# Reshaping a nanobody against a Lachnospiraceae sporulation protein

A tyrosine, offering both an aromatic ring and a hydroxyl group, is the most distinctive residue of the site studied here. It belongs to a patch of strands and loops on a sporulation protein from a Lachnospiraceae bacterium, possibly represented by just one domain. All structures and outcomes described here were computed, and none was measured.

Target sequence: MKRKPISYVSEHFNLPQDIINGACIVTSYGNRYVYIENYKGIMEYTDDFIRIQGKNCKVLIKGKSLSIYYYGDNDMRVDGKIESVNYTI

Starting nanobody: QVQLVESGGGSVQAGGSLRLSCAASGKVSLVRVMGWFRQAPGKEREGVAALRKSDGSTYYADSVKGRFTVSLDNAKNTVYLQMNSLKPEDTALYYCAAGLMFPGEDEIFDNYNYWGQGTQVTVSA

This is the structural model for those sequences.
Amino acid sequence: MKRKPISYVSEHFNLPQDIINGACIVTSYGNRYVYIENYKGIMEYTDDFIRIQGKNCKVLIKGKSLSIYYYGDNDMRVDGKIESVNYTI
Amino acid sequence: QVQLVESGGGSVQAGGSLRLSCAASGKVSLVRVMGWFRQAPGKEREGVAALRKSDGSTYYADSVKGRFTVSLDNAKNTVYLQMNSLKPEDTALYYCAAGLMFPGEDEIFDNYNYWGQGTQVTVSA
Repeated sequence: MKRKPISYVSEHFNLPQDIINGACIVTSYGNRYVYIENYKGIMEYTDDFIRIQGKNCKVLIKGKSLSIYYYGDNDMRVDGKIESVNYTI
Repeated sequence: QVQLVESGGGSVQAGGSLRLSCAASGKVSLVRVMGWFRQAPGKEREGVAALRKSDGSTYYADSVKGRFTVSLDNAKNTVYLQMNSLKPEDTALYYCAAGLMFPGEDEIFDNYNYWGQGTQVTVSA
């Protein structure tokens, strides 16, 4: 989902303030794919975990055979056998 | 997941030149910034030069600006540091580093994930 002007989105769609302020957006497709948006980048990357720096928190993806399918300026897709997705400060 | 191997270090007299090379291998498509750092005995490691891959922008510490040039050969996945007009103060162990974060200008020397073993540069008076 592309970023929209904050005042318009807040006014018309009643979205959570964290999304409006550019928080990391994590979308899971079962335990196989995780899409992450609005990050600053990857802090750590191994076959077993990937740590992603967000604006206000970190996203930790743990699993097996983790790989990054693509890694763009604004979004990425993580593939693998996903075991957990955690938020840390 | 990214391995870095530096070469090109050595000894030179003041005013001389050296070119350092850093060959990157592994998951190099994930790399967003390449940097050169140095550490002299008894001092903290400091950033020297960096190249942001998204737009090719280069950044330099004030102490080396105008004398050092960082460049990238994408076909060989190799970053270079051309060091001209060398001074004894440039004597240090030089490290190549690669980062996966998308840095702003004020963060260009922060959050590097992978590091080489270093190559020694010694500049005699």

Numbering runs sequentially along each chain, not by an antibody scheme. Changes always refer to the binder, and each mutant was compared with its parent, the best design up to that point. The starting nanobody had no reliably modelled position on the target.

## 1. K27W+R32K+L100I

After K27W+R32K+L100I, the interface was predicted to be less stable. The changes replaced a CDR1 lysine with a large aromatic, exchanged one positive side chain for another and moved a branch point in CDR3. Neither design docked reliably, so contacts could not explain the difference. The starting design remained the parent.

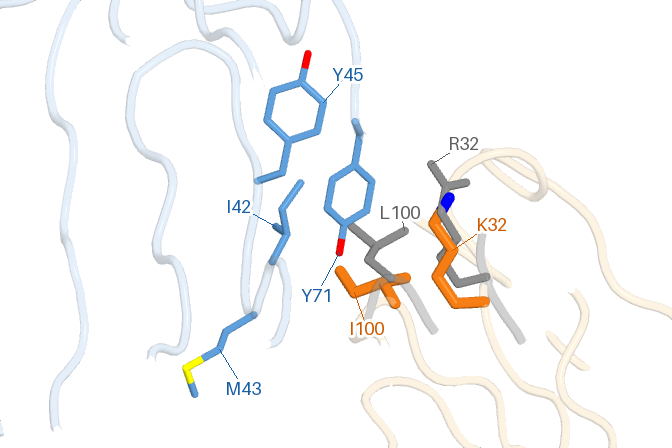
L100I and R32K with target Ile42, Met43, Tyr45 and Tyr71, showing old side chains in gray, new ones in orange and target residues in blue. Dashes in these pictures mark polar contacts in a single prediction; the description keeps to bonds found in a majority of the models.

## 2. L30Q+F102M+N113D

As a result of L30Q+F102M+N113D, predicted affinity was lost. CDR1 became more polar, while CDR3 gave up an aromatic ring and gained a negative charge. The placement was again too uncertain to suggest a cause, and the changes were dropped.

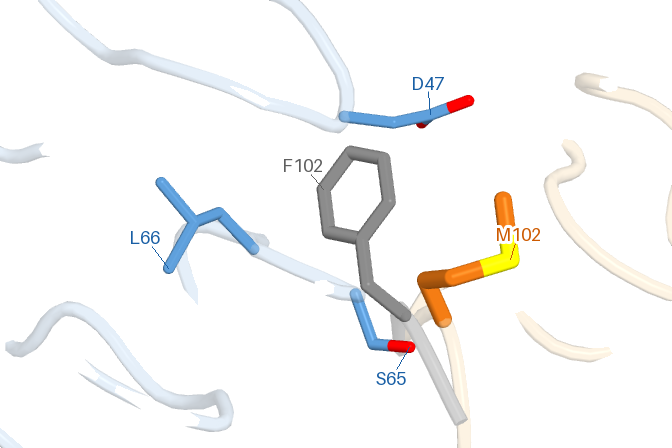
F102M with target Asp47, Ser65 and Leu66, the old binder laid onto the new pose.

## 3. S54H+F102A

Once S54H+F102A was made, the binder was expected to grip the target more tightly than its parent. A credible pose emerged, although neither His54 in CDR2 nor Ala102 in CDR3 kept a consistent contact. Removing the bulky phenylalanine may have let CDR3 approach, but the two effects could not be separated. This mutant became the parent.

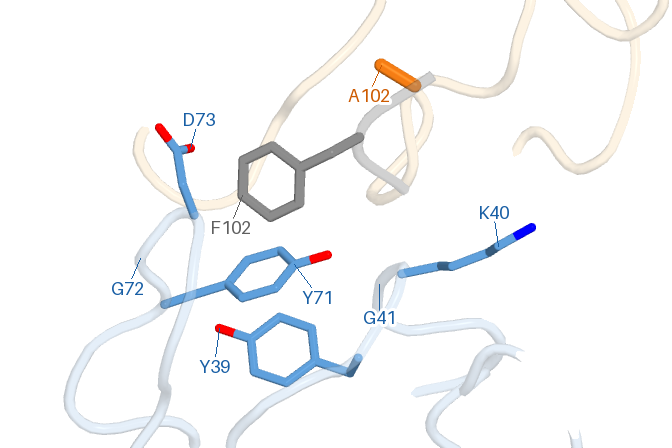
F102A with target Tyr39, Lys40, Gly41, Tyr71, Gly72 and Asp73.

## 4. M101L+A102W

M101L+A102W was predicted to be strongly unfavorable. The parent's Met101 had rested against target Lys40, Gly41 and Gln53, whereas the mutant had no dependable pose. Leucine roughly preserves methionine's size and hydrophobicity, so the large tryptophan next door was the likelier, though unproven, cause. The parent was kept.

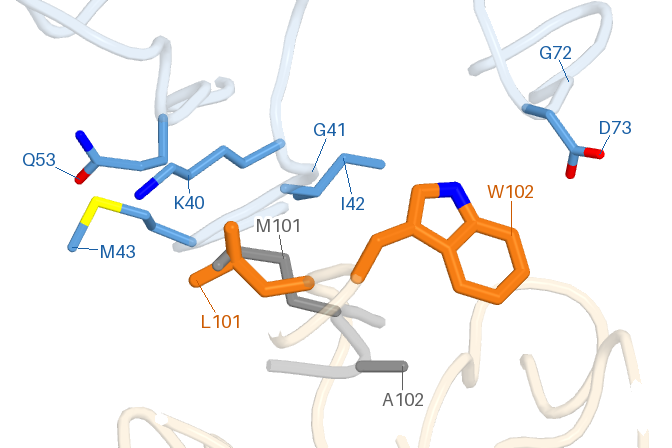
M101L and A102W with target Lys40, Gly41, Ile42, Met43, Gln53 and Asp73.

## 5. R32I+L100A+N111V

The modelled interface after R32I+L100A+N111V was far less stable. Binder Arg32 had lain against target Tyr71 and hydrogen-bonded to its backbone. Binder Leu100 had contacted target Ile42 and bonded to Tyr71 through its own backbone, while Asn111 only grazed the target.

Isoleucine cannot donate arginine's side-chain hydrogen bond, and alanine offers less surface than leucine. Either might explain why the pose became uncertain, and the mutant was discarded.

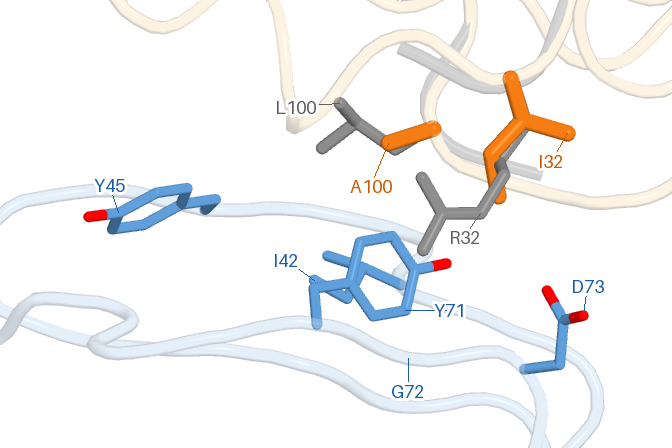
R32I and L100A with target Ile42, Tyr45, Tyr71 and Asp73, the mutant laid onto the parent's pose.

## 6. S29L+L30I+M101L

With S29L+L30I+M101L, predicted affinity rose sharply. Binder Ser29 had made no lasting contact, but Leu29 settled against target Ile68 and Tyr71, a nonpolar surface well suited to leucine. Binder Ile30 kept target Tyr45 and Tyr71 while trading Ile68 for Ile42. Binder Leu101 retained methionine's partners and added target Met43.

The pose also shifted. Binder Lys27 now lay against target Tyr45 and bonded to its backbone instead of its side chain. Binder Arg32 exchanged its bond to the target's Tyr71 backbone for one to the Lys40 backbone, and Leu100 left target Ile42.

Broader hydrophobic burial plausibly drove the gain, though no single change could be credited. Leu101 was evidently tolerated here, adding to the suspicion of Trp102 in mutant 4. This design became the parent.

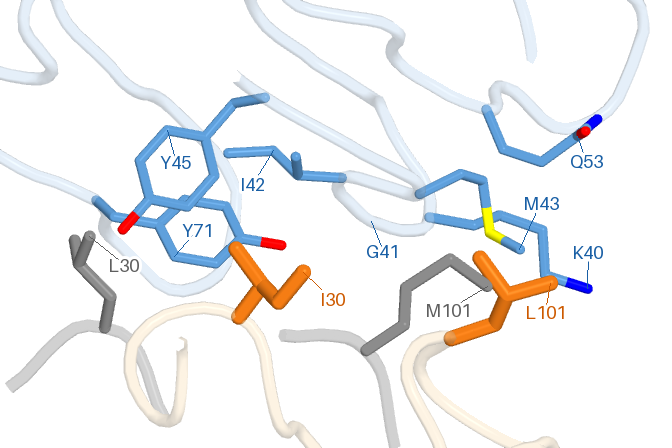
M101L and L30I with target Lys40, Gly41, Ile42, Met43, Tyr45, Gln53 and Tyr71.

## 7. H54S+L101W+A102R

Carrying H54S+L101W+A102R, the binder was predicted to hold the target far more loosely. In the parent, His54 touched target Asp73, Leu101 covered the patch around target Gly41, and Ala102 formed a backbone-to-backbone hydrogen bond with target Lys40. Such a bond requires close approach, which two larger side chains may have obstructed. No clear pose survived, and the parent stayed.

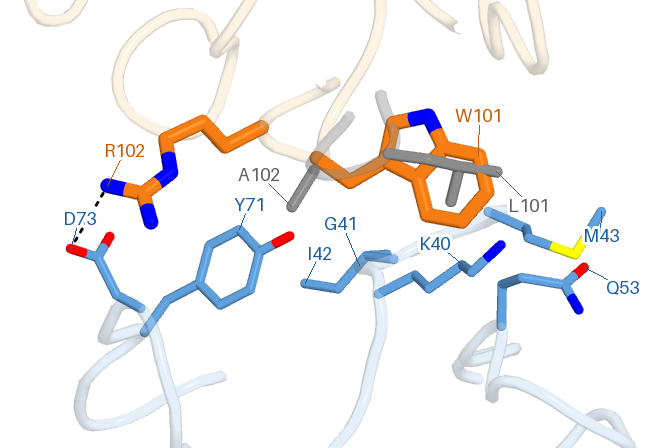
L101W and A102R with target Lys40, Gly41, Met43, Gln53, Tyr71 and Asp73.

## 8. K27M+R32N+N113S

K27M+R32N+N113S was computed to be highly unfavorable, and it left the docking unresolved. The parent's Arg32 had hydrogen-bonded to target Tyr71 and the backbones of Lys40 and Asp73, a span probably beyond the shorter asparagine. Methionine at binder position 27 lacked the amine that had bonded to target Tyr45. Binder Asn113, which only brushed target Met43, seemed less important. Nothing was carried forward.

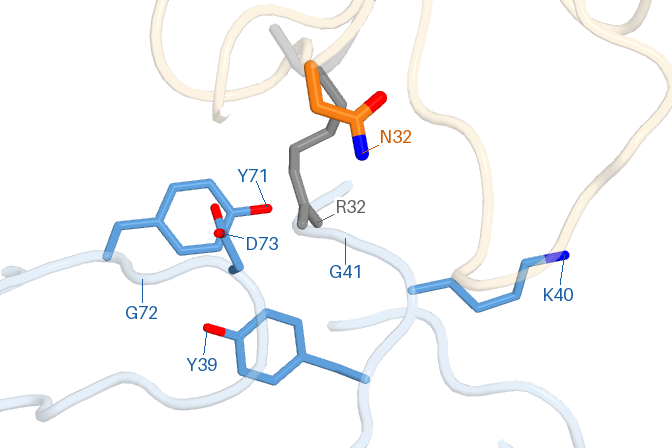
R32N with target Tyr39, Lys40, Tyr71, Gly72 and Asp73, the mutant laid onto the parent's pose.

## 9. L29S+H54S+G104R

After L29S+H54S+G104R, the predicted interface was much less stable. The serines removed the leucine that had covered target Ile68 and Tyr71 and the histidine beside target Asp73. Binder Gly104 had no regular partner, though arginine there could have restricted CDR3. The mutant had no trustworthy placement and was set aside.

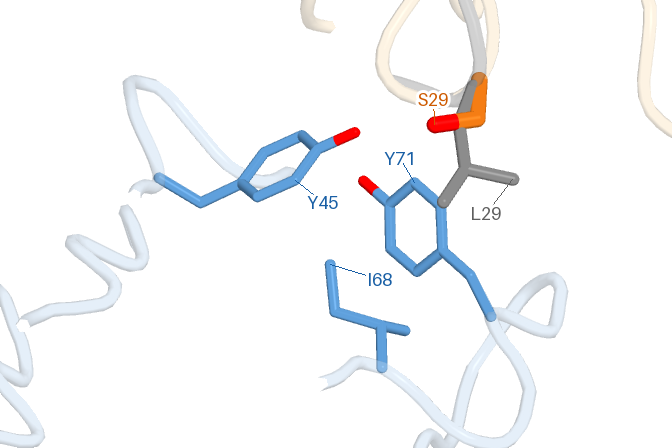
L29S with target Tyr45, Ile68 and Tyr71, the mutant laid onto the parent's pose.

## 10. K27Y+L100Y+N113D

Much predicted affinity was lost through K27Y+L100Y+N113D. Aromatic rings replaced the flexible Lys27, which had bonded to target Tyr45, and Leu100, which had leaned on target Met43. A negative charge also appeared near that methionine. Crowding was one possible reason that no firm pose remained, and the parent was retained.

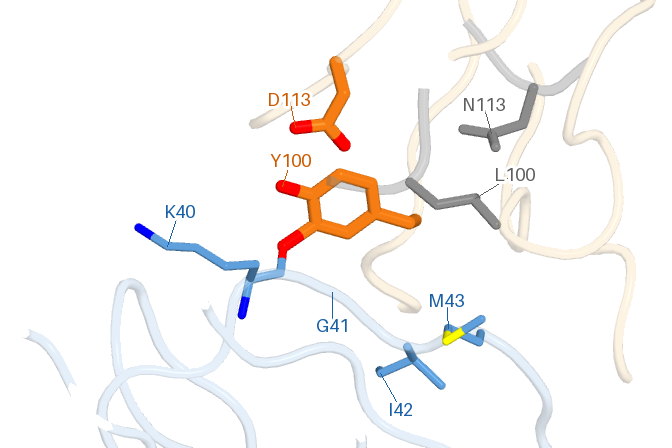
L100Y and N113D with target Lys40, Gly41, Ile42 and Met43.

## 11. K27S+L100F

Once K27S+L100F was made, the expected grip was far weaker than the parent's, and the pose became unreliable. Serine was probably too short to reach target Tyr45 as lysine had. Phenylalanine kept position 100 hydrophobic but may have fitted poorly against target Met43. As in mutant 10, both positions changed together, so neither could be blamed alone. Both changes were dropped.

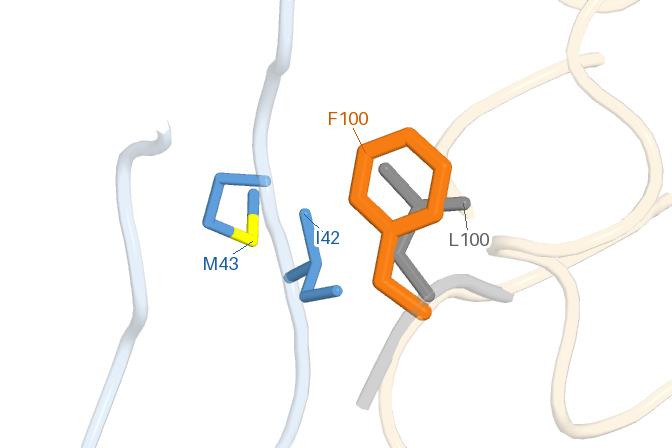
L100F with target Ile42 and Met43, the mutant laid onto the parent's pose.

## 12. R32F+A102Q

R32F+A102Q was strongly unfavorable in the prediction, with no settled binding mode. Phenylalanine could in principle lie against target Tyr71, but it could not replace arginine's hydrogen bonds. Glutamine added bulk where binder Ala102 had met the target's Lys40 backbone. The parent stood.

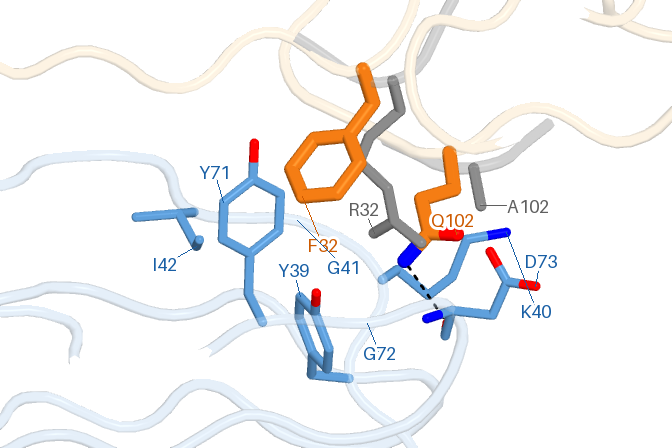
R32F and A102Q with target Tyr39, Lys40, Gly41, Tyr71, Gly72 and Asp73.

## 13. I30L+H54S+L101W

The computed interface after I30L+H54S+L101W was far less stable. Binder Ile30 had fitted against target Ile42, Tyr45 and Tyr71, and leucine was a modest alteration of that shape. The other changes repeated part of mutant 7, shortening the side chain beside target Asp73 and enlarging the one over target Gly41. The pose was lost again, this time with Ala102 intact, and the mutant was rejected.

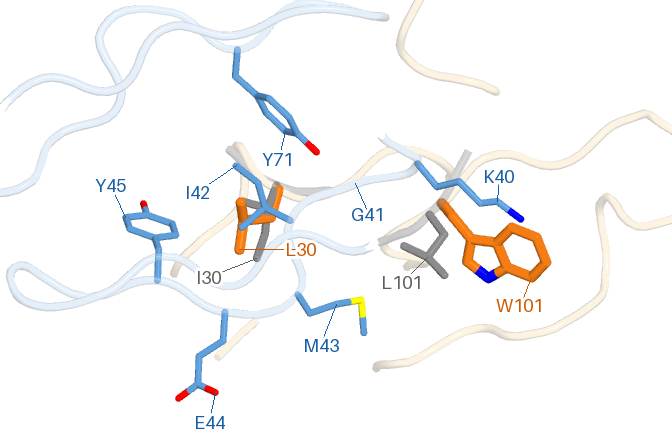
L101W and I30L with target Lys40, Gly41, Ile42, Met43, Tyr45 and Tyr71, the mutant laid onto the parent's pose.

## 14. K27I+L29V+R32D

As a result of K27I+L29V+R32D, predicted affinity fell steeply. Aspartate put a negative charge where binder Arg32 had donated hydrogen bonds to backbone oxygens, close to the target's acidic Asp73, so repulsion was plausible. Ile27 could not reproduce lysine's bond to target Tyr45, and Val29 had less reach toward target Ile68 and Tyr71. The mutant did not dock convincingly and was not kept.

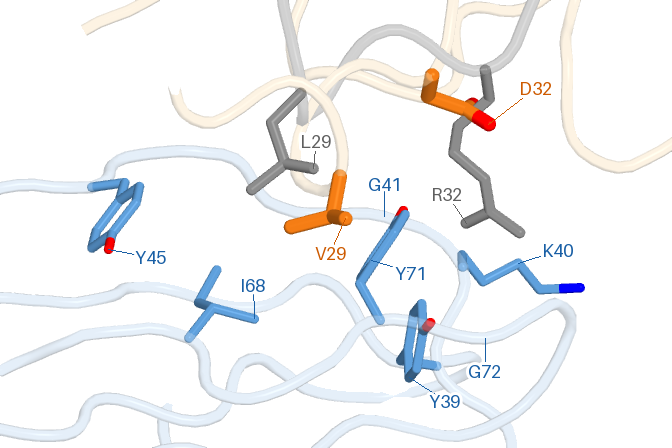
R32D and L29V with target Tyr39, Lys40, Tyr45, Ile68, Tyr71 and Gly72.

## 15. L29V+I30Q+H54Q

With L29V+I30Q+H54Q, the binder was modelled as gripping much more loosely, without a well-defined pose. Shortening Leu29 and making position 30 polar probably weakened CDR1's cover of target Ile42, Tyr45, Ile68 and Tyr71, since burying an amide is costly without hydrogen-bond partners. The effect of Gln54 in place of the histidine beside target Asp73 was unclear. The parent was unchanged.

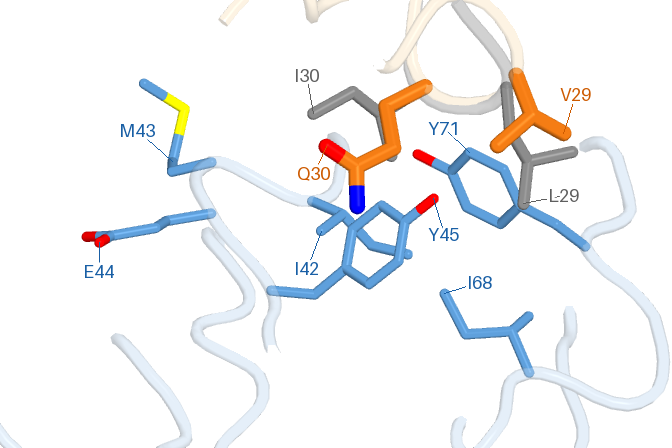
I30Q and L29V with target Ile42, Tyr45, Ile68 and Tyr71, the mutant laid onto the parent's pose.

## 16. L29S+H54S

L29S+H54S was predicted to be very unfavorable. This was mutant 9 without G104R, and the pose still dissolved, so the arginine had not been necessary for that loss. Removing the contacts with target Ile68, Tyr71 and Asp73 apparently sufficed, although the share of each serine remained unknown. The pair was discarded.

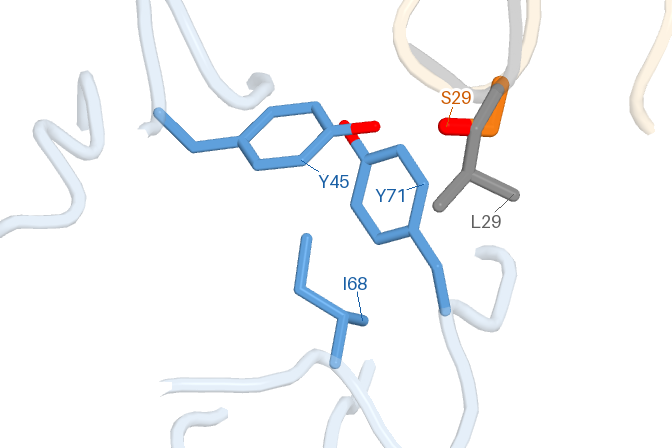
L29S with target Tyr45, Ile68 and Tyr71, the mutant laid onto the parent's pose.

## 17. I30V+R32I+L100N

After I30V+R32I+L100N, the interface was expected to be much less stable. Valine trimmed the side chain facing target Ile42 and Tyr45, isoleucine removed the hydrogen bonds of binder Arg32, and asparagine put a polar group where leucine had met target Met43. Like every earlier replacement of Arg32, this mutant lacked a reliable pose, and the parent remained.

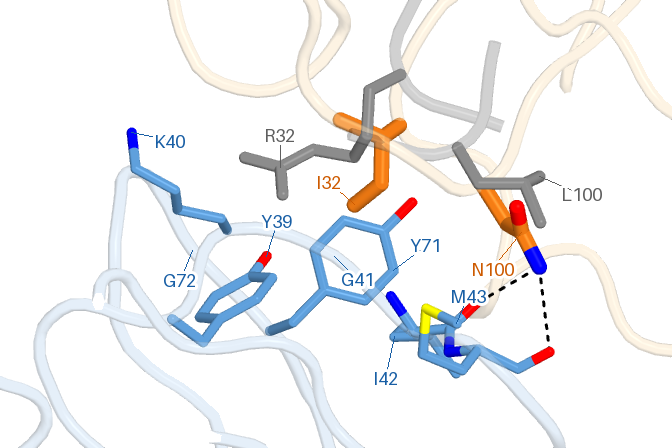
R32I and L100N with target Lys40, Ile42, Met43, Tyr71 and Gly72.

## 18. H54R+L100V+D110E

H54R+L100V+D110E brought a gain in predicted affinity. Binder Arg54 kept histidine's contact with target Asp73, and its positive charge may have suited that acidic neighbor, although it formed no modelled salt bridge. Val100 maintained the contact with target Met43 using a smaller side chain. Glu110, like the aspartate before it, had no persistent partner.

Elsewhere, the binder's framework Gln1 came to rest on target Glu44 and bonded to the Tyr45 backbone, while binder Ile30 lost touch with target Tyr71. The gain could not be assigned to one change, and all three passed to the new parent.

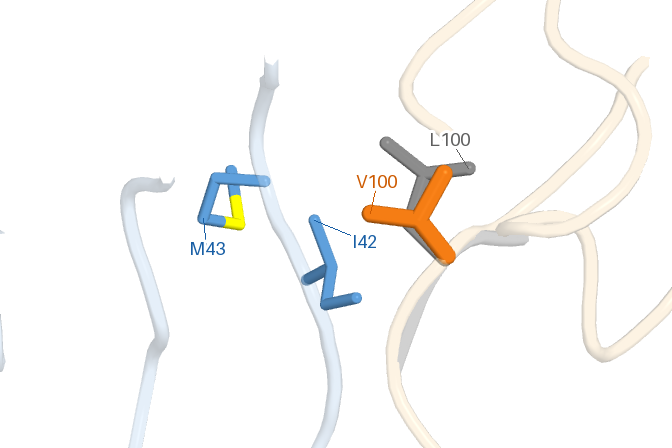
L100V with target Ile42 and Met43.

## 19. V100G+A102H+Y114F

Once V100G+A102H+Y114F was made, the predicted grip was looser than the parent's. Gly100 gave up valine's contact with target Met43 and only skimmed Lys40, Gly41, Ile42 and Tyr71. His102 lost the backbone hydrogen bond to target Lys40, while Phe114 brushed target Met43 as tyrosine had.

Binder Gln1 gained contacts with target Tyr45 and Thr46, and Lys27 exchanged its bond to the Tyr45 backbone for a salt bridge with target Asp47. Binder Arg32 lost its bond to the target's Asp73 backbone. The new contacts apparently did not offset the losses, and the parent was kept.

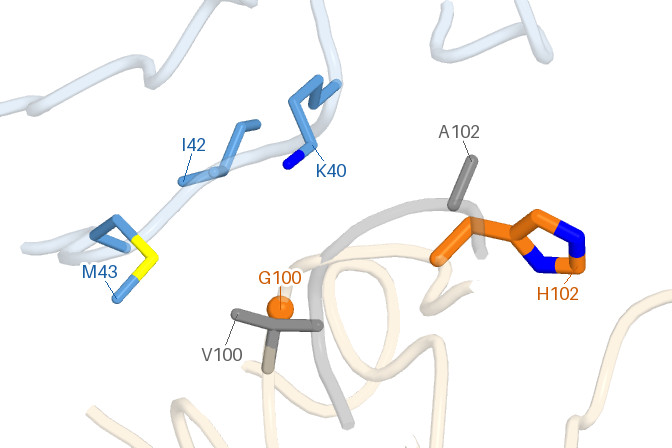
V100G and A102H with target Lys40, Ile42 and Met43.

## The resulting design

Mutant 18 was the best overall, differing from the start by S29L+L30I+S54R+L100V+M101L+F102A+D110E. It was predicted to bind far better than the starting nanobody, with moderate confidence in the modelled interface.

Final sequence: QVQLVESGGGSVQAGGSLRLSCAASGKVLIVRVMGWFRQAPGKEREGVAALRKRDGSTYYADSVKGRFTVSLDNAKNTVYLQMNSLKPEDTALYYCAAGVLAPGEDEIFENYNYWGQGTQVTVSA

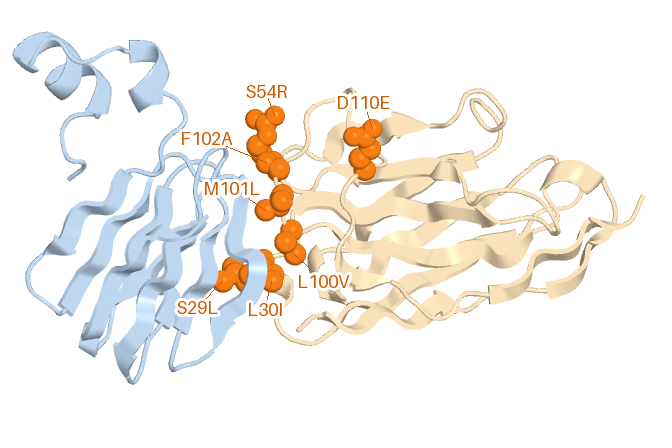
The whole final complex, with the target in pale blue, the binder in pale orange and side chains that differ from the start as orange spheres.

## What the target wants from a binder

The predictions favored aliphatic side chains over the target's nonpolar patches: binder Leu29 on Ile68 and Tyr71, Ile30 on Ile42 and Tyr45, Val100 on Met43, and Leu101 across Lys40, Gly41, Met43 and Gln53. They also favored a small residue at binder position 102, where alanine's backbone bonded to target Lys40.

Long, positive side chains suited the polar contacts. In the final model, binder Arg32 bonded to the target backbone at Lys40, Gly72 and Asp73 and formed a salt bridge with Asp73, which binder Arg54 also touched. Binder Lys27 and Gln1 both bonded to the target's Tyr45 backbone.

The predictions disfavored designs that replaced Lys27 or Arg32, put smaller or polar residues at 29 and 30, returned position 54 to serine, or placed aromatic bulk at 100 to 102. Because changes always came in groups, these preferences remain inferences about individual positions.